Scientist: The target is a Paenibacillus hydrogenase maturation factor: MEQFTINLNQIGGAYQQGDWEHIDAIYKRARARITQGSPVVLYRDTANGSFITVRVYEQLSELEEWIQHMEEEYGLTEPYLL

The starting antibody Fv is: VH: QVQLQESGPGLVKPSETLSLTCTVSGGSISSSNIKLGWIRQPPGKGLEWIGSIQSNGYTLYNPSLKSRVTISVDTSKNQFSLKMNSMTAADTAVYYCARALYEEVPGKPGKKRVADMYWGQGTLVTVSS VL: QSALTQPPSVSGAPGQRVAISCTGSSALIGPGNYVHWYQQLPRTAPKLLIYGNSNRPSGVPDRFSGSQSGTSASLVITGLQPEDEADYFCQSTDRSLRAKVFGTGTKVTVL

In silico complex, binder last:
Amino acid sequence: MEQFTINLNQIGGAYQQGDWEHIDAIYKRARARITQGSPVVLYRDTANGSFITVRVYEQLSELEEWIQHMEEEYGLTEPYLL
Amino acid sequence: QVQLQESGPGLVKPSETLSLTCTVSGGSISSSNIKLGWIRQPPGKGLEWIGSIQSNGYTLYNPSLKSRVTISVDTSKNQFSLKMNSMTAADTAVYYCARALYEEVPGKPGKKRVADMYWGQGTLVTVSS
Amino acid sequence: QSALTQPPSVSGAPGQRVAISCTGSSALIGPGNYVHWYQQLPRTAPKLLIYGNSNRPSGVPDRFSGSQSGTSASLVITGLQPEDEADYFCQSTDRSLRAKVFGTGTKVTVL
């Protein structure tokens, strides 16, 4: 089954730049693909020029938990008042 | 008890840059559980969020102000600052700094709740020629 | 941009119940989008009153309560006291802009 991939280094950089449109486009595509039965693979680059699979999501609920965690890490969700 | 105090000029000429500093006493500003923010209120009007900063340097800005606002932290002085370029009469307001502290919800790893929030007393900035 | 609308004023006699509405688009109020409330006494800084729709911080009397339904949130004050005379602001997040938005404000008058 063809899989959808997300590079953790790239999405972290988008958060640092405040590129919300780009982030939201990635999440929209990931949600669509996982709903269609494609796994979503989260990976990061290594210093050796290879990559490490960090997590594989096969259910929308798992993907949504990770997205929520990312938003919390950058202080963007409940309960953050500022 | 945590206290916040704004300092800076009360009068700014049109087109000049506003520079305000918030000094925090009785609490840290360098924890990942702390967010620091600036909010303003034109006289007799409502509140407008300007932006915020975390101890790791991540900033969020009101998109209507983003092109002319910078928020920064000086952890060695327990201070954070607001710079706003190109001031106009529409920027006349009371400027507040604020600090929110969060904590992990017991038994729910990764979930946060508000522990406390404090605001400074506010400082009036008038933009006038 | 996004707006959170509140009534400009509400009033009640001591001991009565008043309610303040906060309405916005589904981008501002709805599932996963929490509403916070602030009290601003005359000539003072705002103070956090309710966060996350309905949670009271330590030190806030239980006569203040908050709720959310649909694209609306409500702050209720029961047992209205003279010291509750203040301006009240709701706040939420525009999630697409990751920006905080304050409501238009409501003046509560105690008769």
């Amino acid at each position: 089954m063809e899989q959808f991939t997300i590079n953790l280094n790239q999405i972290g950089g988008a958060y640092q730049q405040g590129d919300w449109e780009h982030i939201d486009a990635i999440y929209k595509r990931a949600r669509a693909r996982i709903t269609q039965g494609s796994p979503v693979v989260l990976y990061r680059d290594t210093a050796n020029g290879s990559f490490i699979t960090v997590r594989v999501y096969e259910q929308l609920s798992e993907l949504e938990e990770w997205i929520q965690h990312m938003e919390e890490e950058y202080g963007l969700t409940e309960p953050y008042l500022l | 008890q945590v206290q916040l105090q704004e300092s800076g000029p009360g009068l700014v000429k049109p087109s000049e840059t506003l520079s305000l500093t918030c000094t925090v006493s009785g609490g840290s500003i360098s924890s990942s559980n702390i967010k620091l923010g600036w909010i303003r209120q034109p006289p007799g009007k409502g509140l407008e969020w300007i932006g915020s900063i975390q101890s790791n340097g991540y900033t969020l800005y009101n998109p209507s102000l983003k092109s002319r606002v910078t928020i920064s932290v000086d952890t060695s002085k327990n201070q954070f600052s607001l710079k706003m370029n190109s001031m106009t009469a529409a920027d006349t307001a009371v400027y507040y700094c604020a600090r929110a502290l969060y904590e992990e919800v017991p038994g729910k790893p990764g979930k946060k709740r508000v522990a406390d929030m404090y605001w400074g007393q506010g400082t009036l900035v008038t933009v006038s020629s | 941009q996004s707006a959170l609308t509140q009534p400009p004023s509400v009033s009640g006699a001591p001991g009565q119940r008043v309610a303040i509405s906060c309405t916005g688009s589904s981008a501002l109020i709805g599932p996963g989008n929490y509403v916070h409330w602030y009290q601003q006494l005359p000539r003072t800084a705002p103070k956090l009153l309710i966060y996350g729709n309905s949670n009271r911080p330590s030190g806030v009397p239980d006569r203040f309560s908050g709720s959310q339904s649909g694209t609306s949130a409500s702050l209720v004050i029961t047992g209205l006291q003279p010291e509750d005379e203040a301006d009240y602001f709701c706040q939420s997040t525009d999630r697409s802009l990751r920006a905080k938005v304050f409501g238009t404000g409501t003046k509560v008058t105690v008769l």

Where do they meet?

Colleague: At helical residues around the target's Trp20 and Glu71, and along its tail, Gly75 to Leu82. Numbering is sequential along each chain; antibody residues carry VH or VL, and the rest are the target's. All structures and binding effects here are computed, not measured.

Scientist: What does VH Met117 to Leu, in CDR-H3, do to binding?

Colleague: Predicted binding is about unchanged. Both side chains pack against Leu81 and Leu82, so either hydrophobic shape seems to serve. The starting design remains the baseline, our best so far.

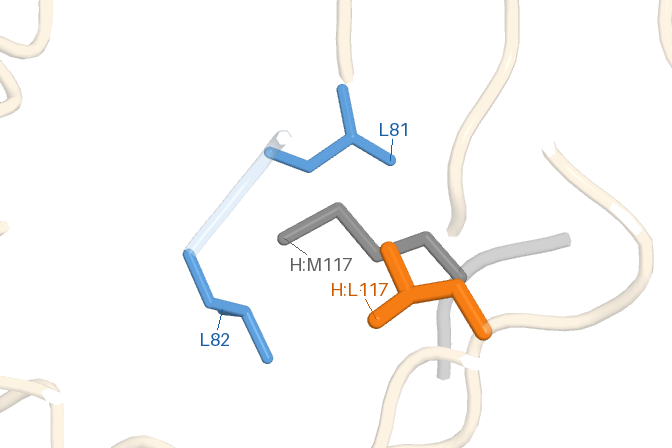
VH Met117 to Leu beside Leu81 and Leu82, with the old side chain gray, the new orange and target residues blue. Here and below, any dashes link polar atoms that lie close in one sampled model; the text follows the consensus of the predictions, so the two can differ.

Scientist: Is it true that VL Tyr34 to Arg, in CDR-L1, binds about as well as the baseline?

Colleague: No, it is predicted to bind worse. The tyrosine rests against Glu78. Arginine might seem a natural partner for that acid, but the mutant has no reliable pose, leaving the cause uncertain.

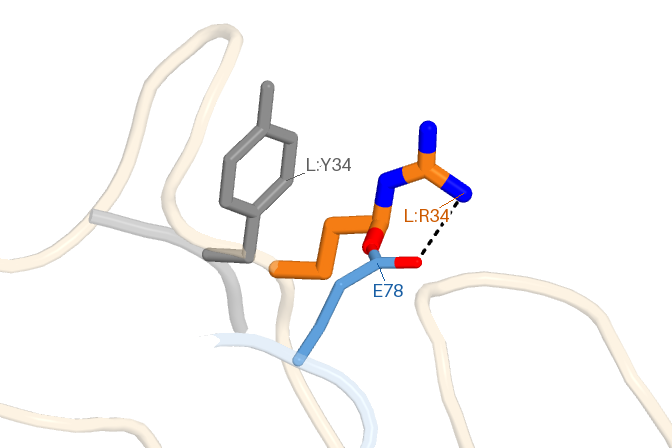
VL Tyr34 to Arg near Glu78.

Scientist: I need something at least as good as the baseline. Does VL Arg98 to Tyr qualify?

Colleague: No, the prediction falls short. This CDR-L3 arginine lies against Trp20 and Leu76 and forms salt bridges with Asp24 and Glu71. Tyrosine lacks the charge for those bridges, a plausible cause, though its pose is uncertain.

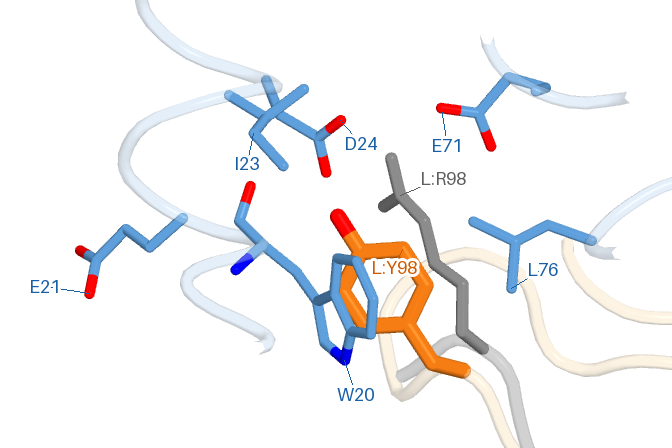
VL Arg98 to Tyr, overlaid on the baseline pose, near Trp20, Asp24, Glu71 and Leu76.

Scientist: Will VH Gly37 to Arg with VL Tyr51 to Trp engage the target more strongly?

Colleague: No, less strongly in the model. The CDR-H1 glycine only grazes Leu82, and the framework tyrosine grazes Leu81. Larger residues may crowd the tail, but no dependable pose emerges to show it.

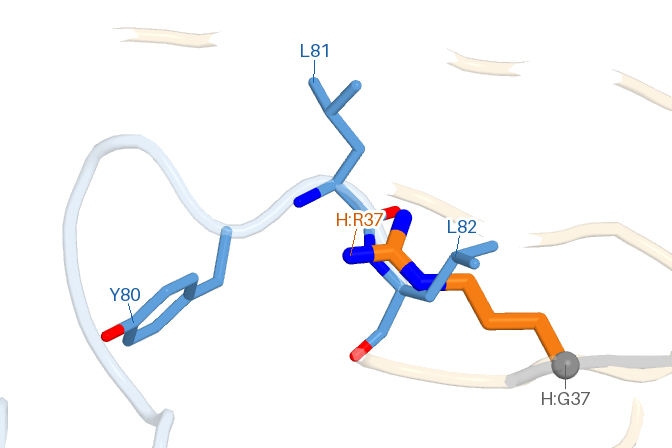
VH Gly37 to Arg, overlaid on the baseline pose, near Tyr80, Leu81 and Leu82.

Scientist: Should VH Lys111 to Ser with VL Lys100 to Gln be avoided?

Colleague: No, predicted binding improves, making this the baseline. In CDR-H3, VH Lys111 hardly reaches Glu72, and serine has no lasting contact. In CDR-L3, VL Gln100 keeps the packing on Leu81 and Leu82 but loses the lysine's hydrogen bond to Tyr80's backbone. Elsewhere, VH Gln54 and VH Tyr58 gain bonds to the backbones of Glu72 and Tyr15. Those may help, but neither edit can be credited alone.

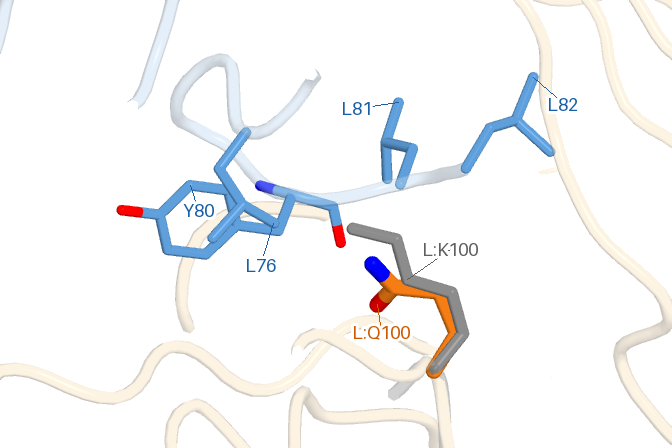
VL Lys100 to Gln beside Leu76, Tyr80, Leu81 and Leu82.

Scientist: Is VH Gln54 to Asn, in CDR-H2, a gain-of-affinity edit?

Colleague: Yes, predicted affinity rises, and the mutant becomes the baseline. The shorter amide hydrogen-bonds to the backbone of Gln17 instead of Glu72 and Glu73. VL Gln91 gains packing on Leu81, while VL Arg95 leaves Tyr80. These exchanges don't clearly explain the gain.

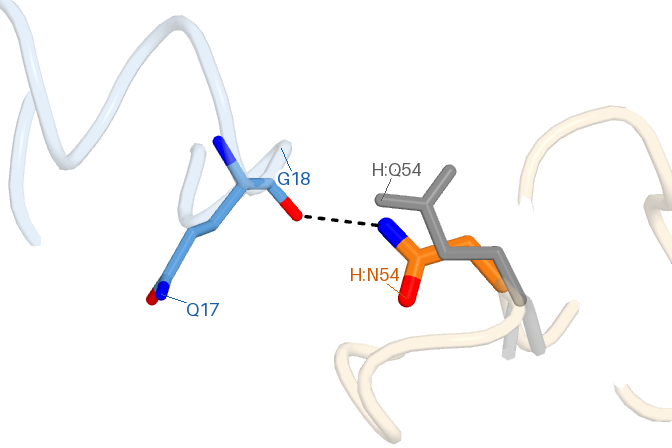
VH Gln54 to Asn near Gln17 and Gly18, with the old binder overlaid on the new pose.

Scientist: What follows from VH Lys35 to Glu with VL His36 to Phe?

Colleague: Predicted binding becomes much weaker. Both CDR1 positions keep their packing along the tail, but phenylalanine cannot make the histidine's hydrogen bond to Tyr80's backbone, and the pose shifts. Glutamate may also be repelled by the acidic tail. The baseline stays.

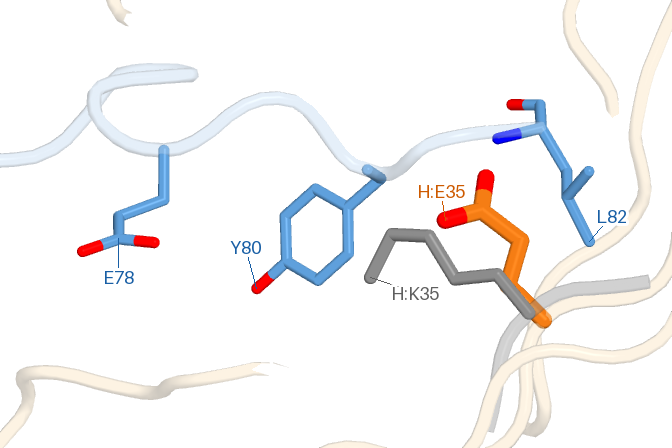
VH Lys35 to Glu near Glu78, Tyr80 and Leu82.

Scientist: True or false: VH Tyr58 to Val with VH Tyr102 to Phe roughly equals the baseline?

Colleague: False; modelled binding is worse. In CDR-H2, VH Tyr58 hydrogen-bonds to Gln17, whereas valine packs on Trp20 and Tyr74. In CDR-H3, phenylalanine touches Pro79 and Leu81 but loses the tyrosine's bonds to their backbones. Either missing hydroxyl could matter.

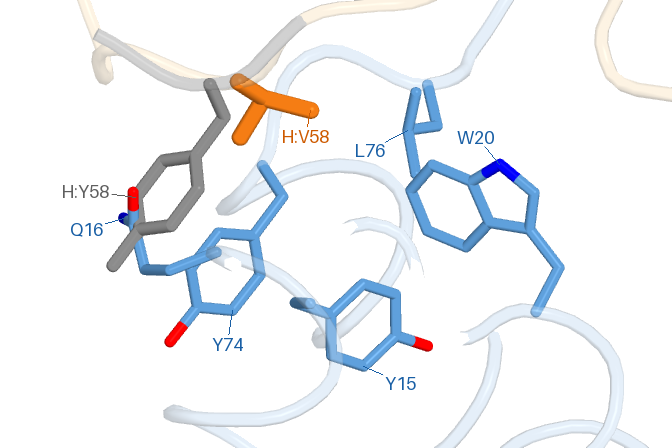
VH Tyr58 to Val near Gln16, Trp20 and Tyr74, with the old binder overlaid on the new pose.

Scientist: Does VH Asn54 to Ser with VL Arg95 to Asp at least match the baseline?

Colleague: No, it is predicted to fall far short. The asparagine bonds to Gln17's backbone and the CDR-L3 arginine to Glu71's. Aspartate near Glu71 and Glu72 may be repelled, but the mutant's pose is too uncertain to say.

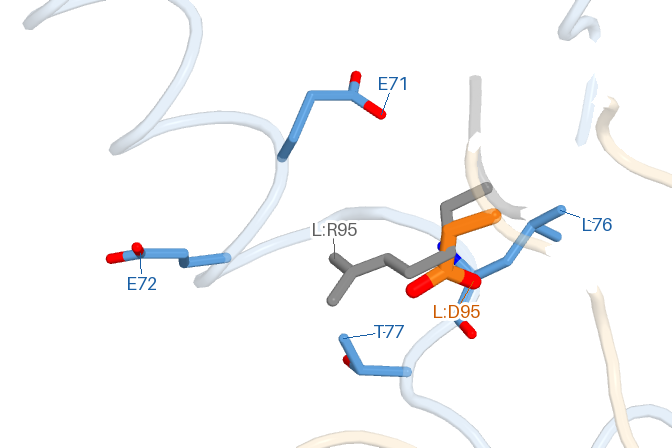
VL Arg95 to Asp near Glu71, Glu72, Leu76 and Thr77.

Scientist: Will VH Asn56 to Lys with VH Val114 to Ser grip the target more strongly?

Colleague: Yes, far more strongly by prediction, so this becomes the baseline. In CDR-H2, lysine trades a bond to Gln17's backbone for packing and a salt bridge with Glu73. In CDR-H3, serine gives up valine's contact with Leu81, while neighboring VH Arg113 gains a salt bridge with Glu72. Pairing with those acids plausibly helps, though the edits' shares are unknown.

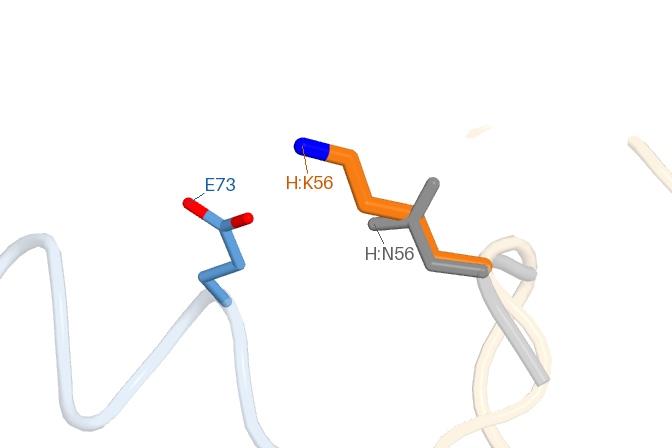
VH Asn56 to Lys beside Glu73, with the old binder overlaid on the new pose.

Scientist: Should I avoid VH Lys56 to His with VH Tyr58 to Met?

Colleague: Yes, predicted binding drops sharply. Histidine, mostly uncharged, sits against His69 and loses the Glu73 salt bridge. Methionine keeps the tyrosine's contact with Tyr74 but exchanges Gln16 and Glu73 for Met70. Both let go of Glu73, which may explain the drop.

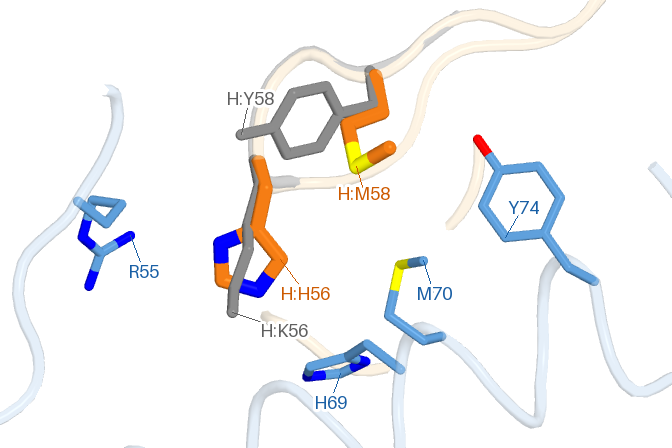
VH Lys56 to His and VH Tyr58 to Met near His69, Met70 and Tyr74, with the old binder overlaid on the new pose.

Scientist: Does VH Arg113 to Asp with VL Arg98 to Gly gain affinity?

Colleague: No, expected affinity falls steeply. The edits remove the arginines that pair with Glu72, Asp24 and Glu71, along with a side chain covering Trp20 and Leu76. Poorer charge matching is a likely reason, although the mutant cannot be placed reliably.

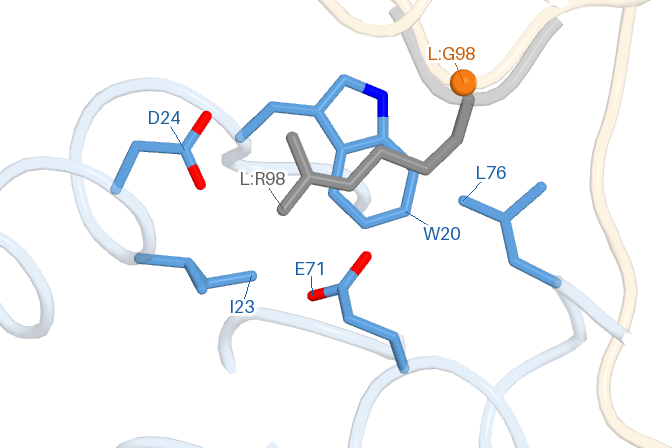
VL Arg98 to Gly, overlaid on the baseline pose, near Trp20, Asp24, Glu71 and Leu76.

Scientist: How do VH Tyr58 to Arg and VH Tyr102 to Thr together affect binding?

Colleague: It becomes much weaker in the model, even though arginine forms a salt bridge with Glu73. VH Tyr102 spans Thr77, Glu78, Pro79 and Leu81 and bonds to Leu81's backbone; little threonine reaches only Pro79. VH Arg113 also loses Glu72. The new bridge apparently cannot compensate.

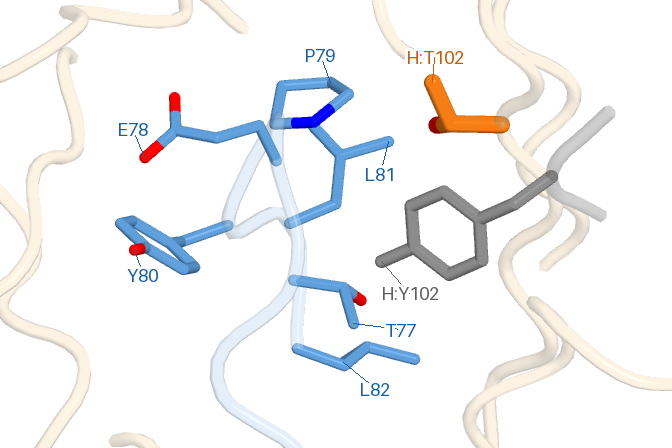
VH Tyr102 to Thr beside the tail from Thr77 to Leu82.

Scientist: Suppose I claim VH Leu60 to Phe with VL His36 to Ser binds like the baseline?

Colleague: The prediction says it binds far worse. In CDR-H2, phenylalanine keeps Trp20 and Gly75 but swaps Leu76 for Tyr74. Serine only brushes Leu81, losing the histidine's packing and its bond to Pro79's backbone. That may loosen the tail, though either edit could be responsible.

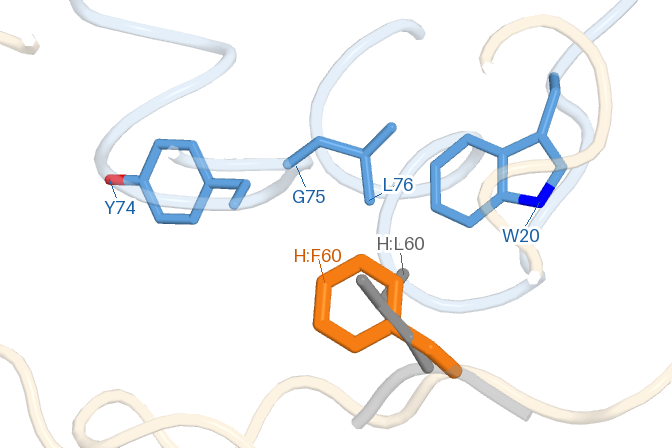
VH Leu60 to Phe among Trp20, Tyr74, Gly75 and Leu76.

Scientist: If the baseline is my bar, does VH Ala115 to Met clear it?

Colleague: No, predicted binding is far below it. This CDR-H3 alanine nestles against Pro79 and Leu81, whereas methionine finds no stable contact. VL Tyr34 and VL Gln91 also lose hydrogen bonds to Glu78 and Tyr80, suggesting the extra bulk disturbs the tail's seating.

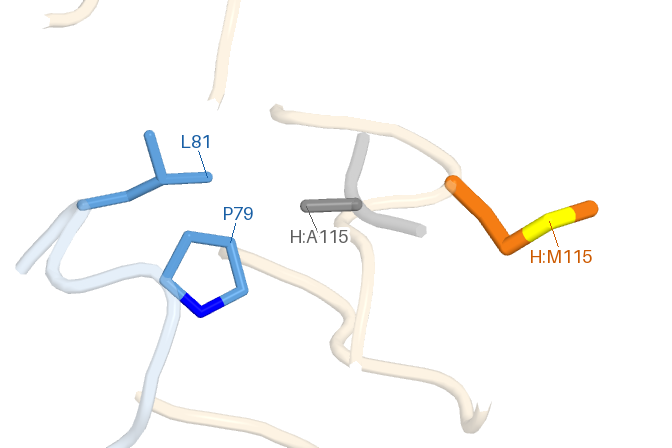
VH Ala115 to Met beside Pro79 and Leu81.

Scientist: Will VH Tyr58 to Arg with VH Tyr102 to Phe hold the target more tightly?

Colleague: No, much less tightly in the model. Arginine retains only Tyr74 and makes no salt bridge. Phenylalanine touches just Tyr80, without the bond to Leu81's backbone, and VH Arg113 loses Glu72. A ring alone may not suffice, but the arginine could also be at fault.

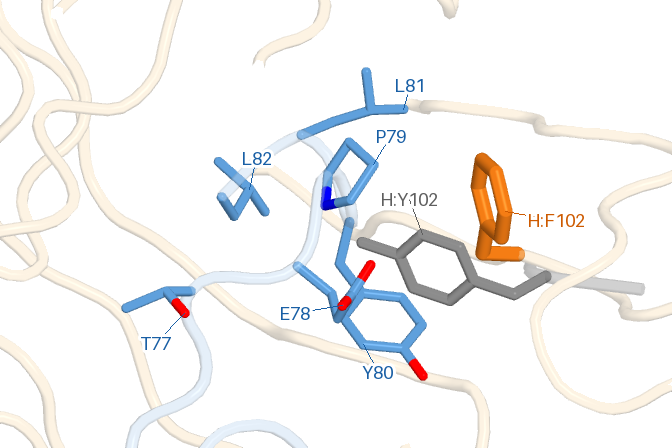
VH Tyr102 to Phe beside the tail from Thr77 to Leu82.

Scientist: Is VH Gly37 to Glu with VH Tyr102 to His one to avoid?

Colleague: Yes, computed binding falls a long way. Glutamate packs against Leu82, histidine keeps only Leu81, and the pose shifts. An acid beside the target's terminal carboxylate may be unfavorable, as may the reduced cover over the tail.

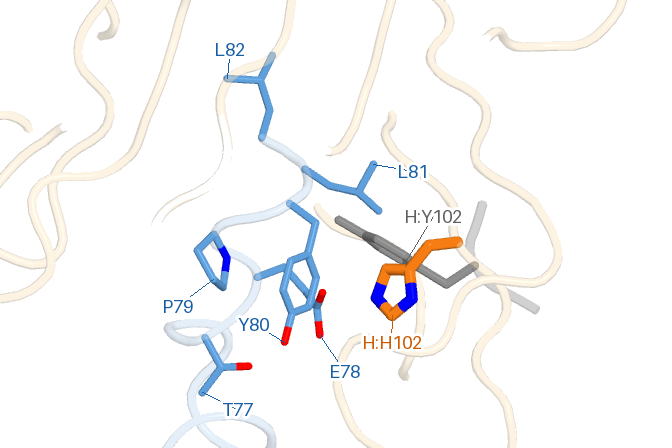
VH Tyr102 to His beside the tail from Thr77 to Leu82.

Scientist: Which design is best overall?

Colleague: The one carrying VH Gln54 to Asn, VH Asn56 to Lys, VH Lys111 to Ser, VH Val114 to Ser and VL Lys100 to Gln. It has a confidently modelled interface and is predicted to bind far better than the start: VH: QVQLQESGPGLVKPSETLSLTCTVSGGSISSSNIKLGWIRQPPGKGLEWIGSINSKGYTLYNPSLKSRVTISVDTSKNQFSLKMNSMTAADTAVYYCARALYEEVPGKPGSKRSADMYWGQGTLVTVSS VL: QSALTQPPSVSGAPGQRVAISCTGSSALIGPGNYVHWYQQLPRTAPKLLIYGNSNRPSGVPDRFSGSQSGTSASLVITGLQPEDEADYFCQSTDRSLRAQVFGTGTKVTVL

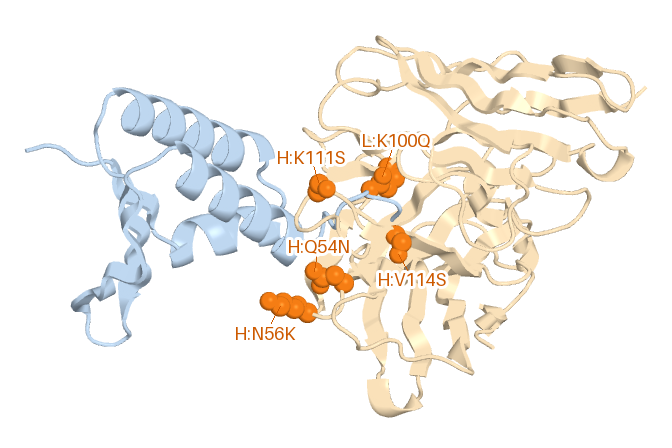
The final complex, with the target pale blue, the binder pale orange and changed side chains as orange spheres.

Scientist: So what does this target want?

Colleague: The predictions favor a snug seat for its tail. Small VH Ala115 fits against Pro79 and Leu81, and VH position 117 accepts Met or Leu in the starting design. VH Lys35, VH Tyr102, VL His36 and VL Gln91 hydrogen-bond to the tail's backbone, while VL Tyr34 holds Glu78.

They also favor well-placed positive charges: VH Lys56 for Glu73, VH Arg113 for Glu72, and VL Arg98 for Asp24 and Glu71. Alongside these, VH Leu60 covers Trp20 and Leu76, VH Tyr58 lies on Tyr74, and VH position 54 prefers Asn to Gln.

They disfavor adding acids near this acidic site, bulk at VH Gly37 or VH Ala115, and replacing the contacting tyrosines, even with arginine. Many of those edits come in pairs, so their individual costs remain inferences.